Interviewer: The target is ClpS, the ATP-dependent Clp protease adapter from Arcanobacterium: MNNQEPETIVSGDVRADVENSALSASGWVTVIHNDPVNLMSYVQWVFESYFGMSPEIARKKMLQVHHRGRSVVAAGGREQMEKDAQAMHGFGLWATIEPEISAP

The starting design is an 81-residue minibinder: SNPEYKATAEQILDGVKGDLGVIRQHVKVLSNPDSAETMVEPMANRYGKDPEEKEKIRRLLKDPEGRQTFIDLLKEFLESQ

The two are predicted to dock like this:
């Protein structure tokens, strides 16, 4: 119970079942979409500096944005993912949030 | 004006001066009051080597005078290129 179940709204503390259900129901990601006006080096800088990614991970994510059109850069509770997306808009990046698809 | 602000701003510039595109975007984000706060933790995270340096960067960027000192330094650097 030490992981303060980040952003869980149910603290009934049947931890396995309630925590899985709460995480699945509130599991969200922040997605960065390709935007041709932003330099690749700038996108990488943002990933390293805001999300704390290593240079290798930030470059990989930046290349996913460039080549695949999108990359997941964070996962967590909806409110935090919305805050991250708004911060990305402040940096001039195109960001959205969406439910984590692999969590039925 | 504040010697600590100028020293901290020069440290950040030294870390980023190899990428003019990033520098231009920093000026844009820092100059917009609605987005300037967004830069504080990312800059401290990237350029502060230890907790003391991170705190100096936070103070620089949270204080309007410090933030303007950094903006002015970046603009001067861009003009010299």
């Amino acid at each position: 119970m030490n992981n303060q179940e980040p952003e869980t709204i149910v603290s009934g503390d049947v931890r396995a079942d309630v925590e899985n259900s709460a995480l699945s129901a509130s599991g969200w990601v922040t997605v960065i979409h390709n935007d041709p006006v932003n330099l690749m080096s700038y996108v990488q800088w943002v990933f390293e500096s805001y999300f704390g990614m290593s240079p290798e991970i930030a470059r990989k994510k930046m290349l996913q944005v460039h080549h695949r059109g999108r990359s997941v850069v964070a996962a967590g509770g909806r409110e935090q993912m919305e805050k991250d997306a708004q911060a990305m808009h402040g940096f001039g990046l195109w960001a959205t949030i969406e439910p984590e698809i692999s969590a039925p | 004006s504040n010697p600590e602000y100028k020293a901290t701003a020069e440290q950040i510039l030294d870390g980023v001066k190899g990428d003019l595109g990033v520098i231009r975007q920093h000026v844009k984000v820092l100059s917009n009051p609605d987005s300037a706060e967004t830069m504080v933790e990312p800059m401290a995270n990237r350029y502060g080597k230890d907790p003391e340096e991170k705190e100096k960067i936070r103070r620089l960027l949270k204080d309007p005078e410090g933030r303007q000192t950094f903006i002015d330094l970046l603009k001067e650097f861009l003009e010299s290129q």

Where do they meet?

Designer: The binder's helices 2 and 3 cover the target's aromatic Tyr42, Trp45, Tyr50 and Phe91, along with its polar Glu48 and Ser49. All structures and binding outcomes here are computed, not measured.

Interviewer: Good or bad for binding: the binder's Gln25 to Trp with Arg46 to Tyr?

Designer: Bad, by prediction. Gln25 lay against target Tyr42, while Arg46 formed a salt bridge with target Glu48 and a hydrogen bond to target Ser49. Tyrosine lacks that charge, but the variant cannot be placed reliably.

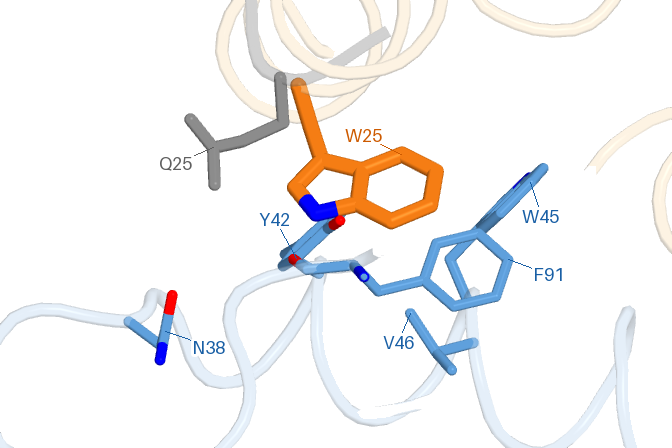
Gln25 to Trp is overlaid on the earlier pose, old side chain gray and new orange, with target residues including Tyr42 and Trp45 in blue. Each close-up shows one of several predicted models, with close polar atoms joined by dashes; some don't hold up in repeat predictions, and the text doesn't count them.

Interviewer: Does Ser35 to Tyr with Asn45 to Ser reduce the binder's hold?

Designer: Yes, the predicted hold is reduced. Loop residue Ser35 touched target Gly90, and binder Asn45 only grazed target Ser49. Tyrosine may be too bulky there, though the new contacts are uncertain.

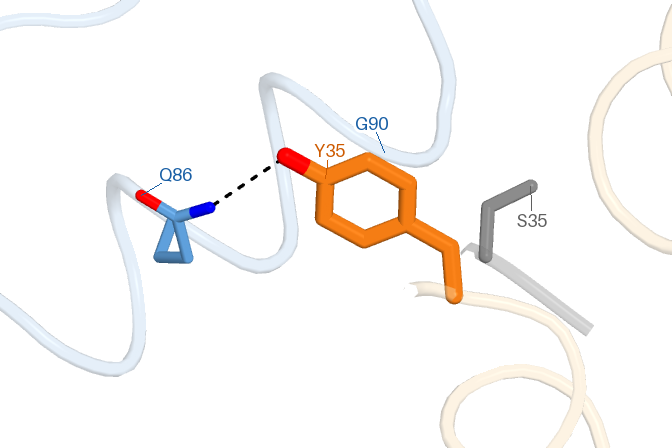
Ser35 to Tyr is shown with target Gln86 and Gly90.

Interviewer: Is the binder's His26 to Phe with Met39 to Leu deleterious?

Designer: No, it is predicted to be highly advantageous, and becomes the working design. As before, both positions contact target Trp45, and 39 also meets target Phe91. Binder Gln25 gains a hydrogen bond to target Asn38, and binder Thr38 reaches target Gly90. A less polar ring and a less flexible hydrophobe plausibly suit these aromatics, but the swaps share the credit.

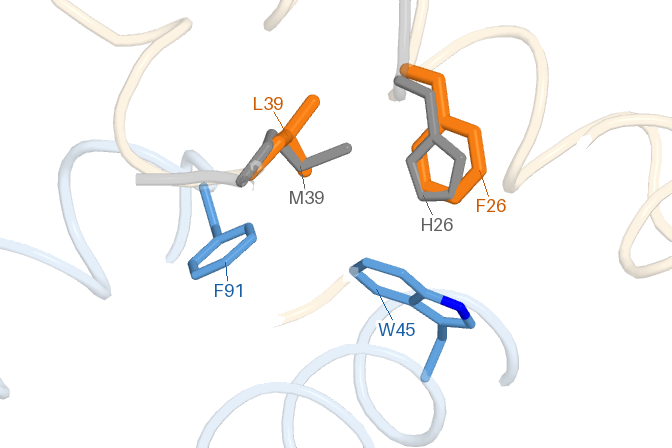
His26 to Phe and Met39 to Leu appear with target Trp45 and Phe91.

Interviewer: With Gly21 to Asp and Phe26 to His, does the binder hold more tightly?

Designer: Seemingly not; its modelled grip loosens greatly. Gly21 skimmed the target's Leu39, and Phe26 rested on target Trp45. Added polarity may suit neither neighbour, though no dependable pose emerges.

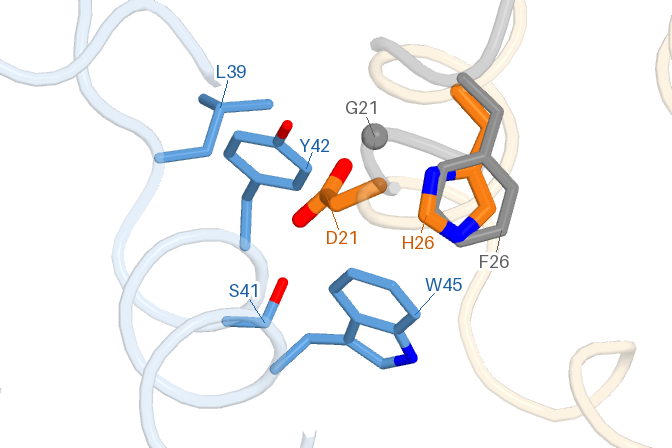
Gly21 to Asp and Phe26 to His appear with target Leu39, Ser41, Tyr42 and Trp45.

Interviewer: Would Phe26 to Tyr with Arg46 to His mature the binder's affinity?

Designer: No, predicted affinity erodes sharply. The placement is unresolved, but tyrosine adds a hydroxyl to the ring that met target Trp45, and short, mostly neutral histidine probably pairs poorly with target Glu48.

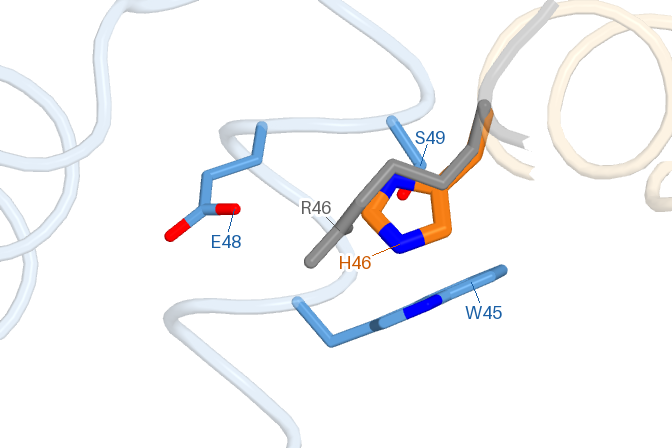
Arg46 to His is overlaid on the earlier pose with target Trp45, Glu48 and Ser49.

Interviewer: Good or bad: the binder's Arg46 to Leu with Tyr47 to Thr?

Designer: Very bad, as modelled. Leu46 touches target Trp45 and Ser49 but loses arginine's salt bridge and hydrogen bond. Tyr47 packed against and hydrogen-bonded to target Trp45, whereas Thr47 makes no lasting contact. Binder Thr38 also leaves target Gly90.

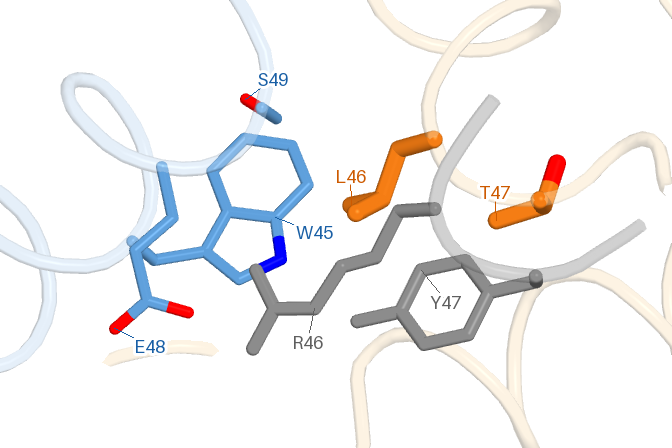
Arg46 to Leu and Tyr47 to Thr appear with target Trp45, Glu48 and Ser49.

Interviewer: Does Gln25 to Arg with Arg46 to Met weaken the binder's hold?

Designer: Yes, the expected hold is much reduced. Gln25 engaged target Asn38 and Tyr42, and methionine, though long, offers target Glu48 no charge. With the geometry uncertain, either swap could be responsible.

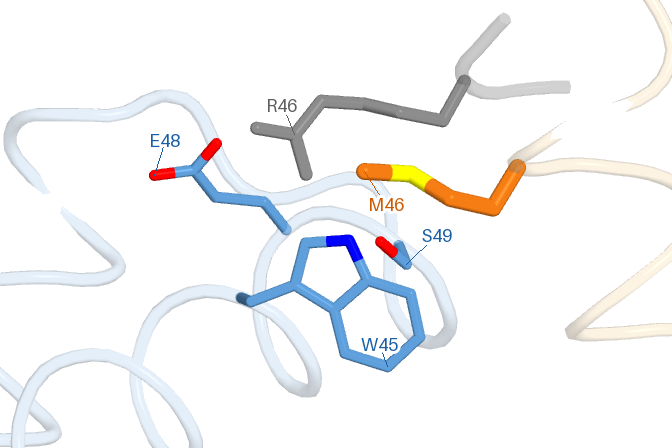
Arg46 to Met is shown with target Trp45, Glu48 and Ser49.

Interviewer: Is the binder's Phe26 to Tyr with Arg46 to Ala deleterious?

Designer: Yes, strongly so in the prediction, with no clear docking. Alanine cannot replace arginine's bonds to target Glu48 and Ser49, so tyrosine's own effect beside target Trp45 stays unknown.

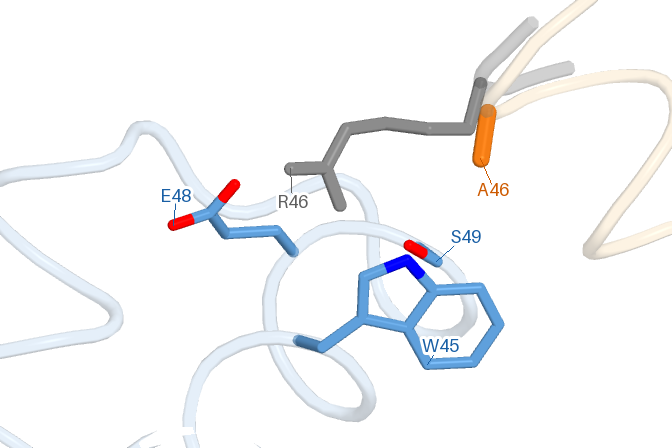
Arg46 to Ala is overlaid on the earlier pose with target Trp45, Glu48 and Ser49.

Interviewer: Does the binder grip more tightly with Val29 to Ile and Arg46 to Lys?

Designer: Seemingly not; the computed grip loosens. Ile29 keeps valine's contact with target Phe91 and adds target Tyr42. Lys46 retains the salt bridge to target Glu48, but loses the packing there and the hydrogen bond to target Ser49. Charge alone may not suffice, although isoleucine could also be costly.

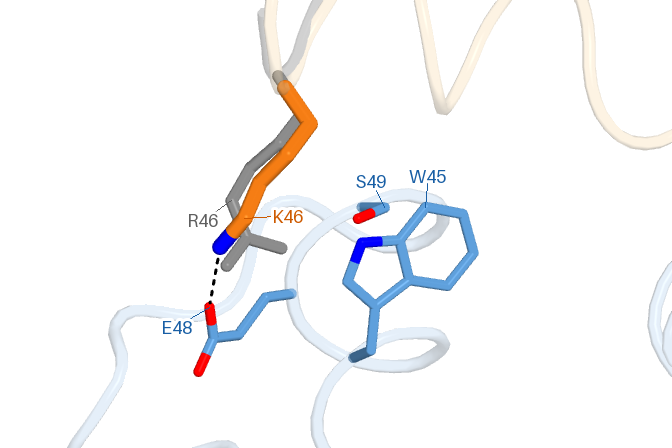
Arg46 to Lys is shown with target Trp45, Glu48 and Ser49.

Interviewer: Would the binder's Gln25 to Ile with Phe26 to Val be an affinity-maturing step?

Designer: No, expected affinity falls steeply. Isoleucine cannot hydrogen-bond to target Asn38, and valine offers target Trp45 less surface than phenylalanine. Without a trustworthy pose, those explanations are inferences.

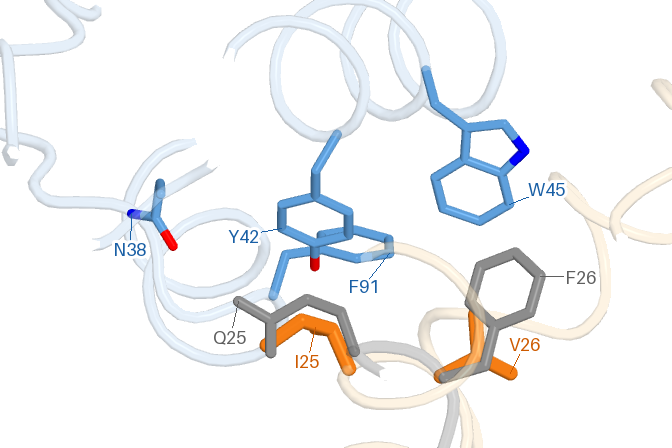
Gln25 to Ile and Phe26 to Val appear with target Asn38, Tyr42, Trp45 and Phe91.

Interviewer: Good or bad: Phe26 to Leu with Arg46 to Leu in the binder?

Designer: Very bad for predicted binding. The new contacts are unclear, but leucines may be poor replacements for the ring on target Trp45, the charge beside target Glu48, or both.

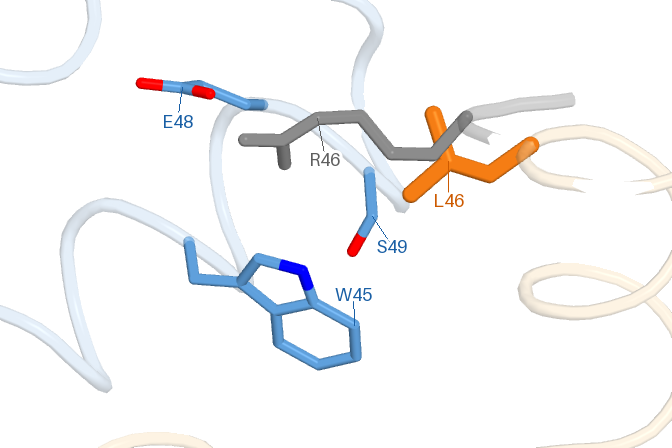
Arg46 to Leu is shown with target Trp45, Glu48 and Ser49.

Interviewer: Does Val22 to Tyr with Pro42 to Asn reduce the binder's hold?

Designer: Yes, the modelled hold drops greatly. Val22 lay against target Tyr42 and Trp45, and binder Pro42 against target Ser49, Tyr50 and Phe91. Compact nonpolar residues may fit best, though this variant's position is unsettled.

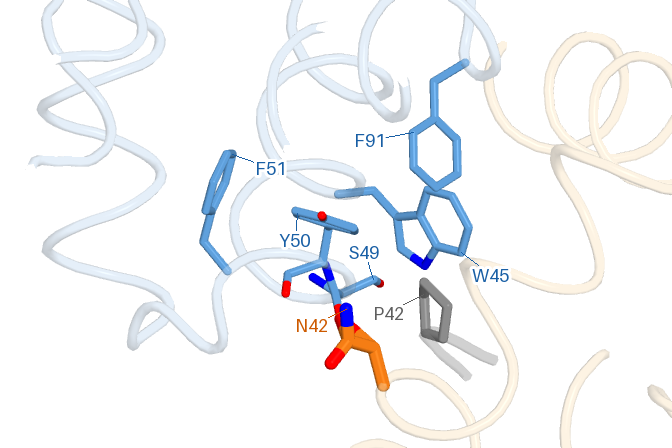
Pro42 to Asn is shown with target residues including Ser49, Tyr50 and Phe91.

Interviewer: Is the binder's Phe26 to Arg with Met43 to Tyr deleterious?

Designer: Yes, severely, by prediction. Both original residues pressed against target Trp45. Charge or extra bulk could disrupt that packing, but there is no reliable structure to show how.

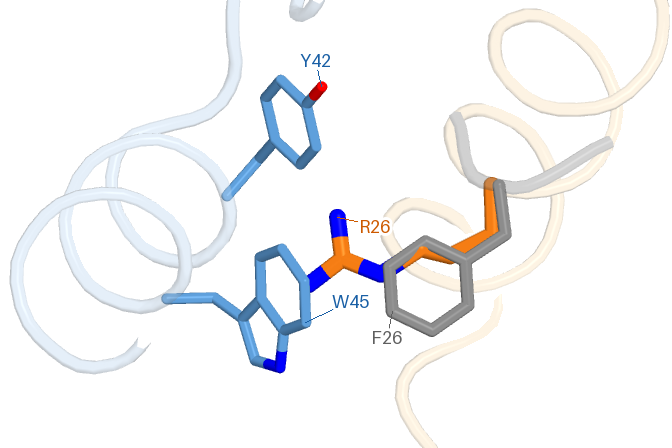
Phe26 to Arg is overlaid on the earlier pose with target Tyr42 and Trp45.

Interviewer: Does a binder with Gln25 to Phe and Val29 to Met hold more tightly?

Designer: Seemingly not; its predicted grip is far looser and its placement doubtful. Gln25 met target Asn38 and Tyr42, and Val29 met target Phe91. Larger hydrophobes may crowd this patch.

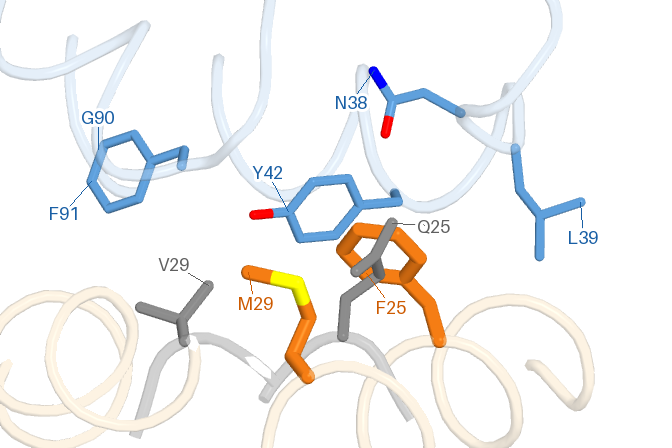
Gln25 to Phe and Val29 to Met appear with target residues including Asn38, Tyr42 and Phe91.

Interviewer: Would Val29 to His with Pro42 to Tyr mature the binder's affinity?

Designer: No, computed affinity erodes heavily. Both original residues touched target Phe91, where aromatic replacements might not fit. How the variant sits is unresolved.

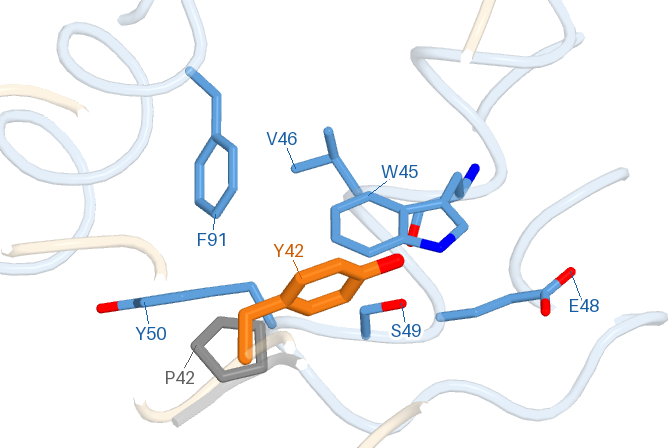
Pro42 to Tyr is overlaid on the earlier pose with target residues including Ser49, Tyr50 and Phe91.

Interviewer: Good or bad: the binder's Thr38 to Val with Leu74 to Met?

Designer: Very good, by prediction, and both swaps join the working design. Valine keeps threonine's contacts with target Ala87, Gly90 and Phe91, trading a hydroxyl for a methyl that plausibly suits this nonpolar patch. Binder Pro42 loses target Phe91. Position 74, in binder helix 5, has no consistent target contact before or after, but this step cannot exclude its contribution.

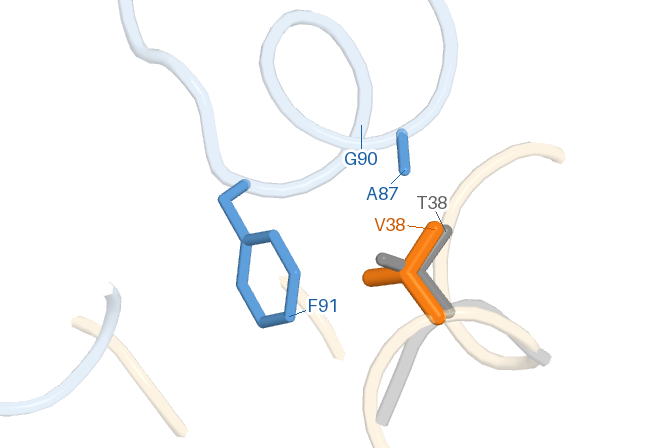
Thr38 to Val is shown with target Ala87, Gly90 and Phe91.

Interviewer: Does Gln25 to Ile with Arg46 to Gly reduce the binder's hold?

Designer: Yes, the predicted hold is far weaker, with no convincing pose. Gln25 rested on target Tyr42. Glycine removes the side chain that engaged target Glu48 and Ser49, and may destabilize binder helix 3.

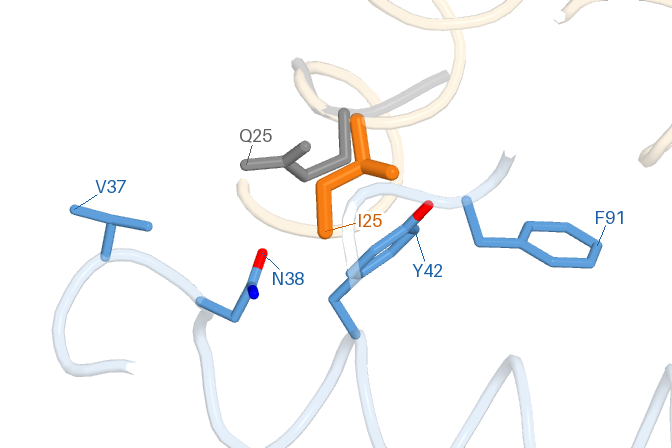
Gln25 to Ile is overlaid on the earlier pose with target Val37, Asn38, Tyr42 and Phe91.

Interviewer: Is the binder's Val38 to Tyr with Arg46 to Leu deleterious?

Designer: Yes, highly deleterious as modelled. Tyr38 touches target Ala87, Gly90 and Phe91 as valine did, so those contacts explain little. Leu46 meets target Trp45 and Ser49 without arginine's polar bonds, a likely contributor.

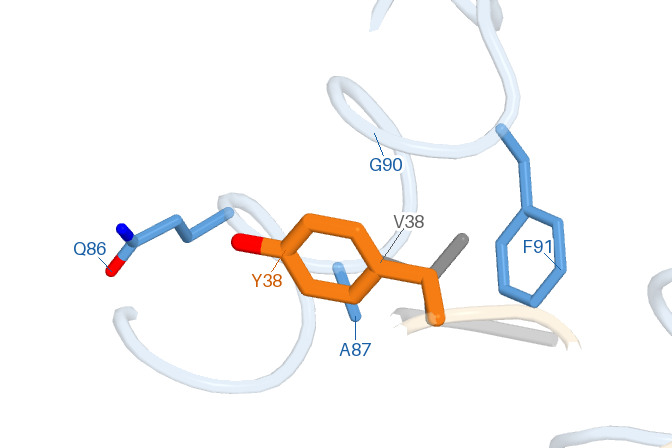
Val38 to Tyr is shown with target Gln86, Ala87, Gly90 and Phe91.

Interviewer: Which design comes out best?

Designer: The one carrying His26 to Phe, Thr38 to Val, Met39 to Leu and Leu74 to Met. Its interface is confidently modelled, and it is predicted to bind far better than the start: SNPEYKATAEQILDGVKGDLGVIRQFVKVLSNPDSAEVLVEPMANRYGKDPEEKEKIRRLLKDPEGRQTFIDLMKEFLESQ

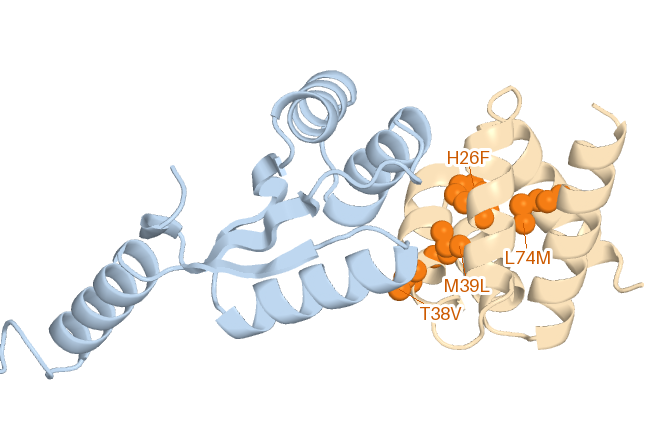
The final complex shows the target in pale blue and the binder in pale orange, with side chains changed from the start as orange spheres.

Interviewer: What does this target want from a binder?

Designer: The predictions favor well-fitting nonpolar side chains over its aromatics. Binder Phe26, Leu39 and Met43 surround target Trp45, binder Val22 and Gln25 rest on target Tyr42, and binder Val29 and Val38 meet target Phe91. The binder's compact Pro42 fits against target Ser49 and Tyr50.

They also favor keeping the binder's polar anchors: Arg46 for target Glu48 and Ser49, and Tyr47 for its hydrogen bond to target Trp45. Binder Asp19 hydrogen-bonds to target Ser41 but is never varied.

The predictions discourage replacing binder Arg46, even with lysine, putting polar or smaller residues at 26, or crowding 22, 25, 29, 35, 38 and 42 with aromatic rings. Because every step pairs two swaps, each single-position preference remains an inference.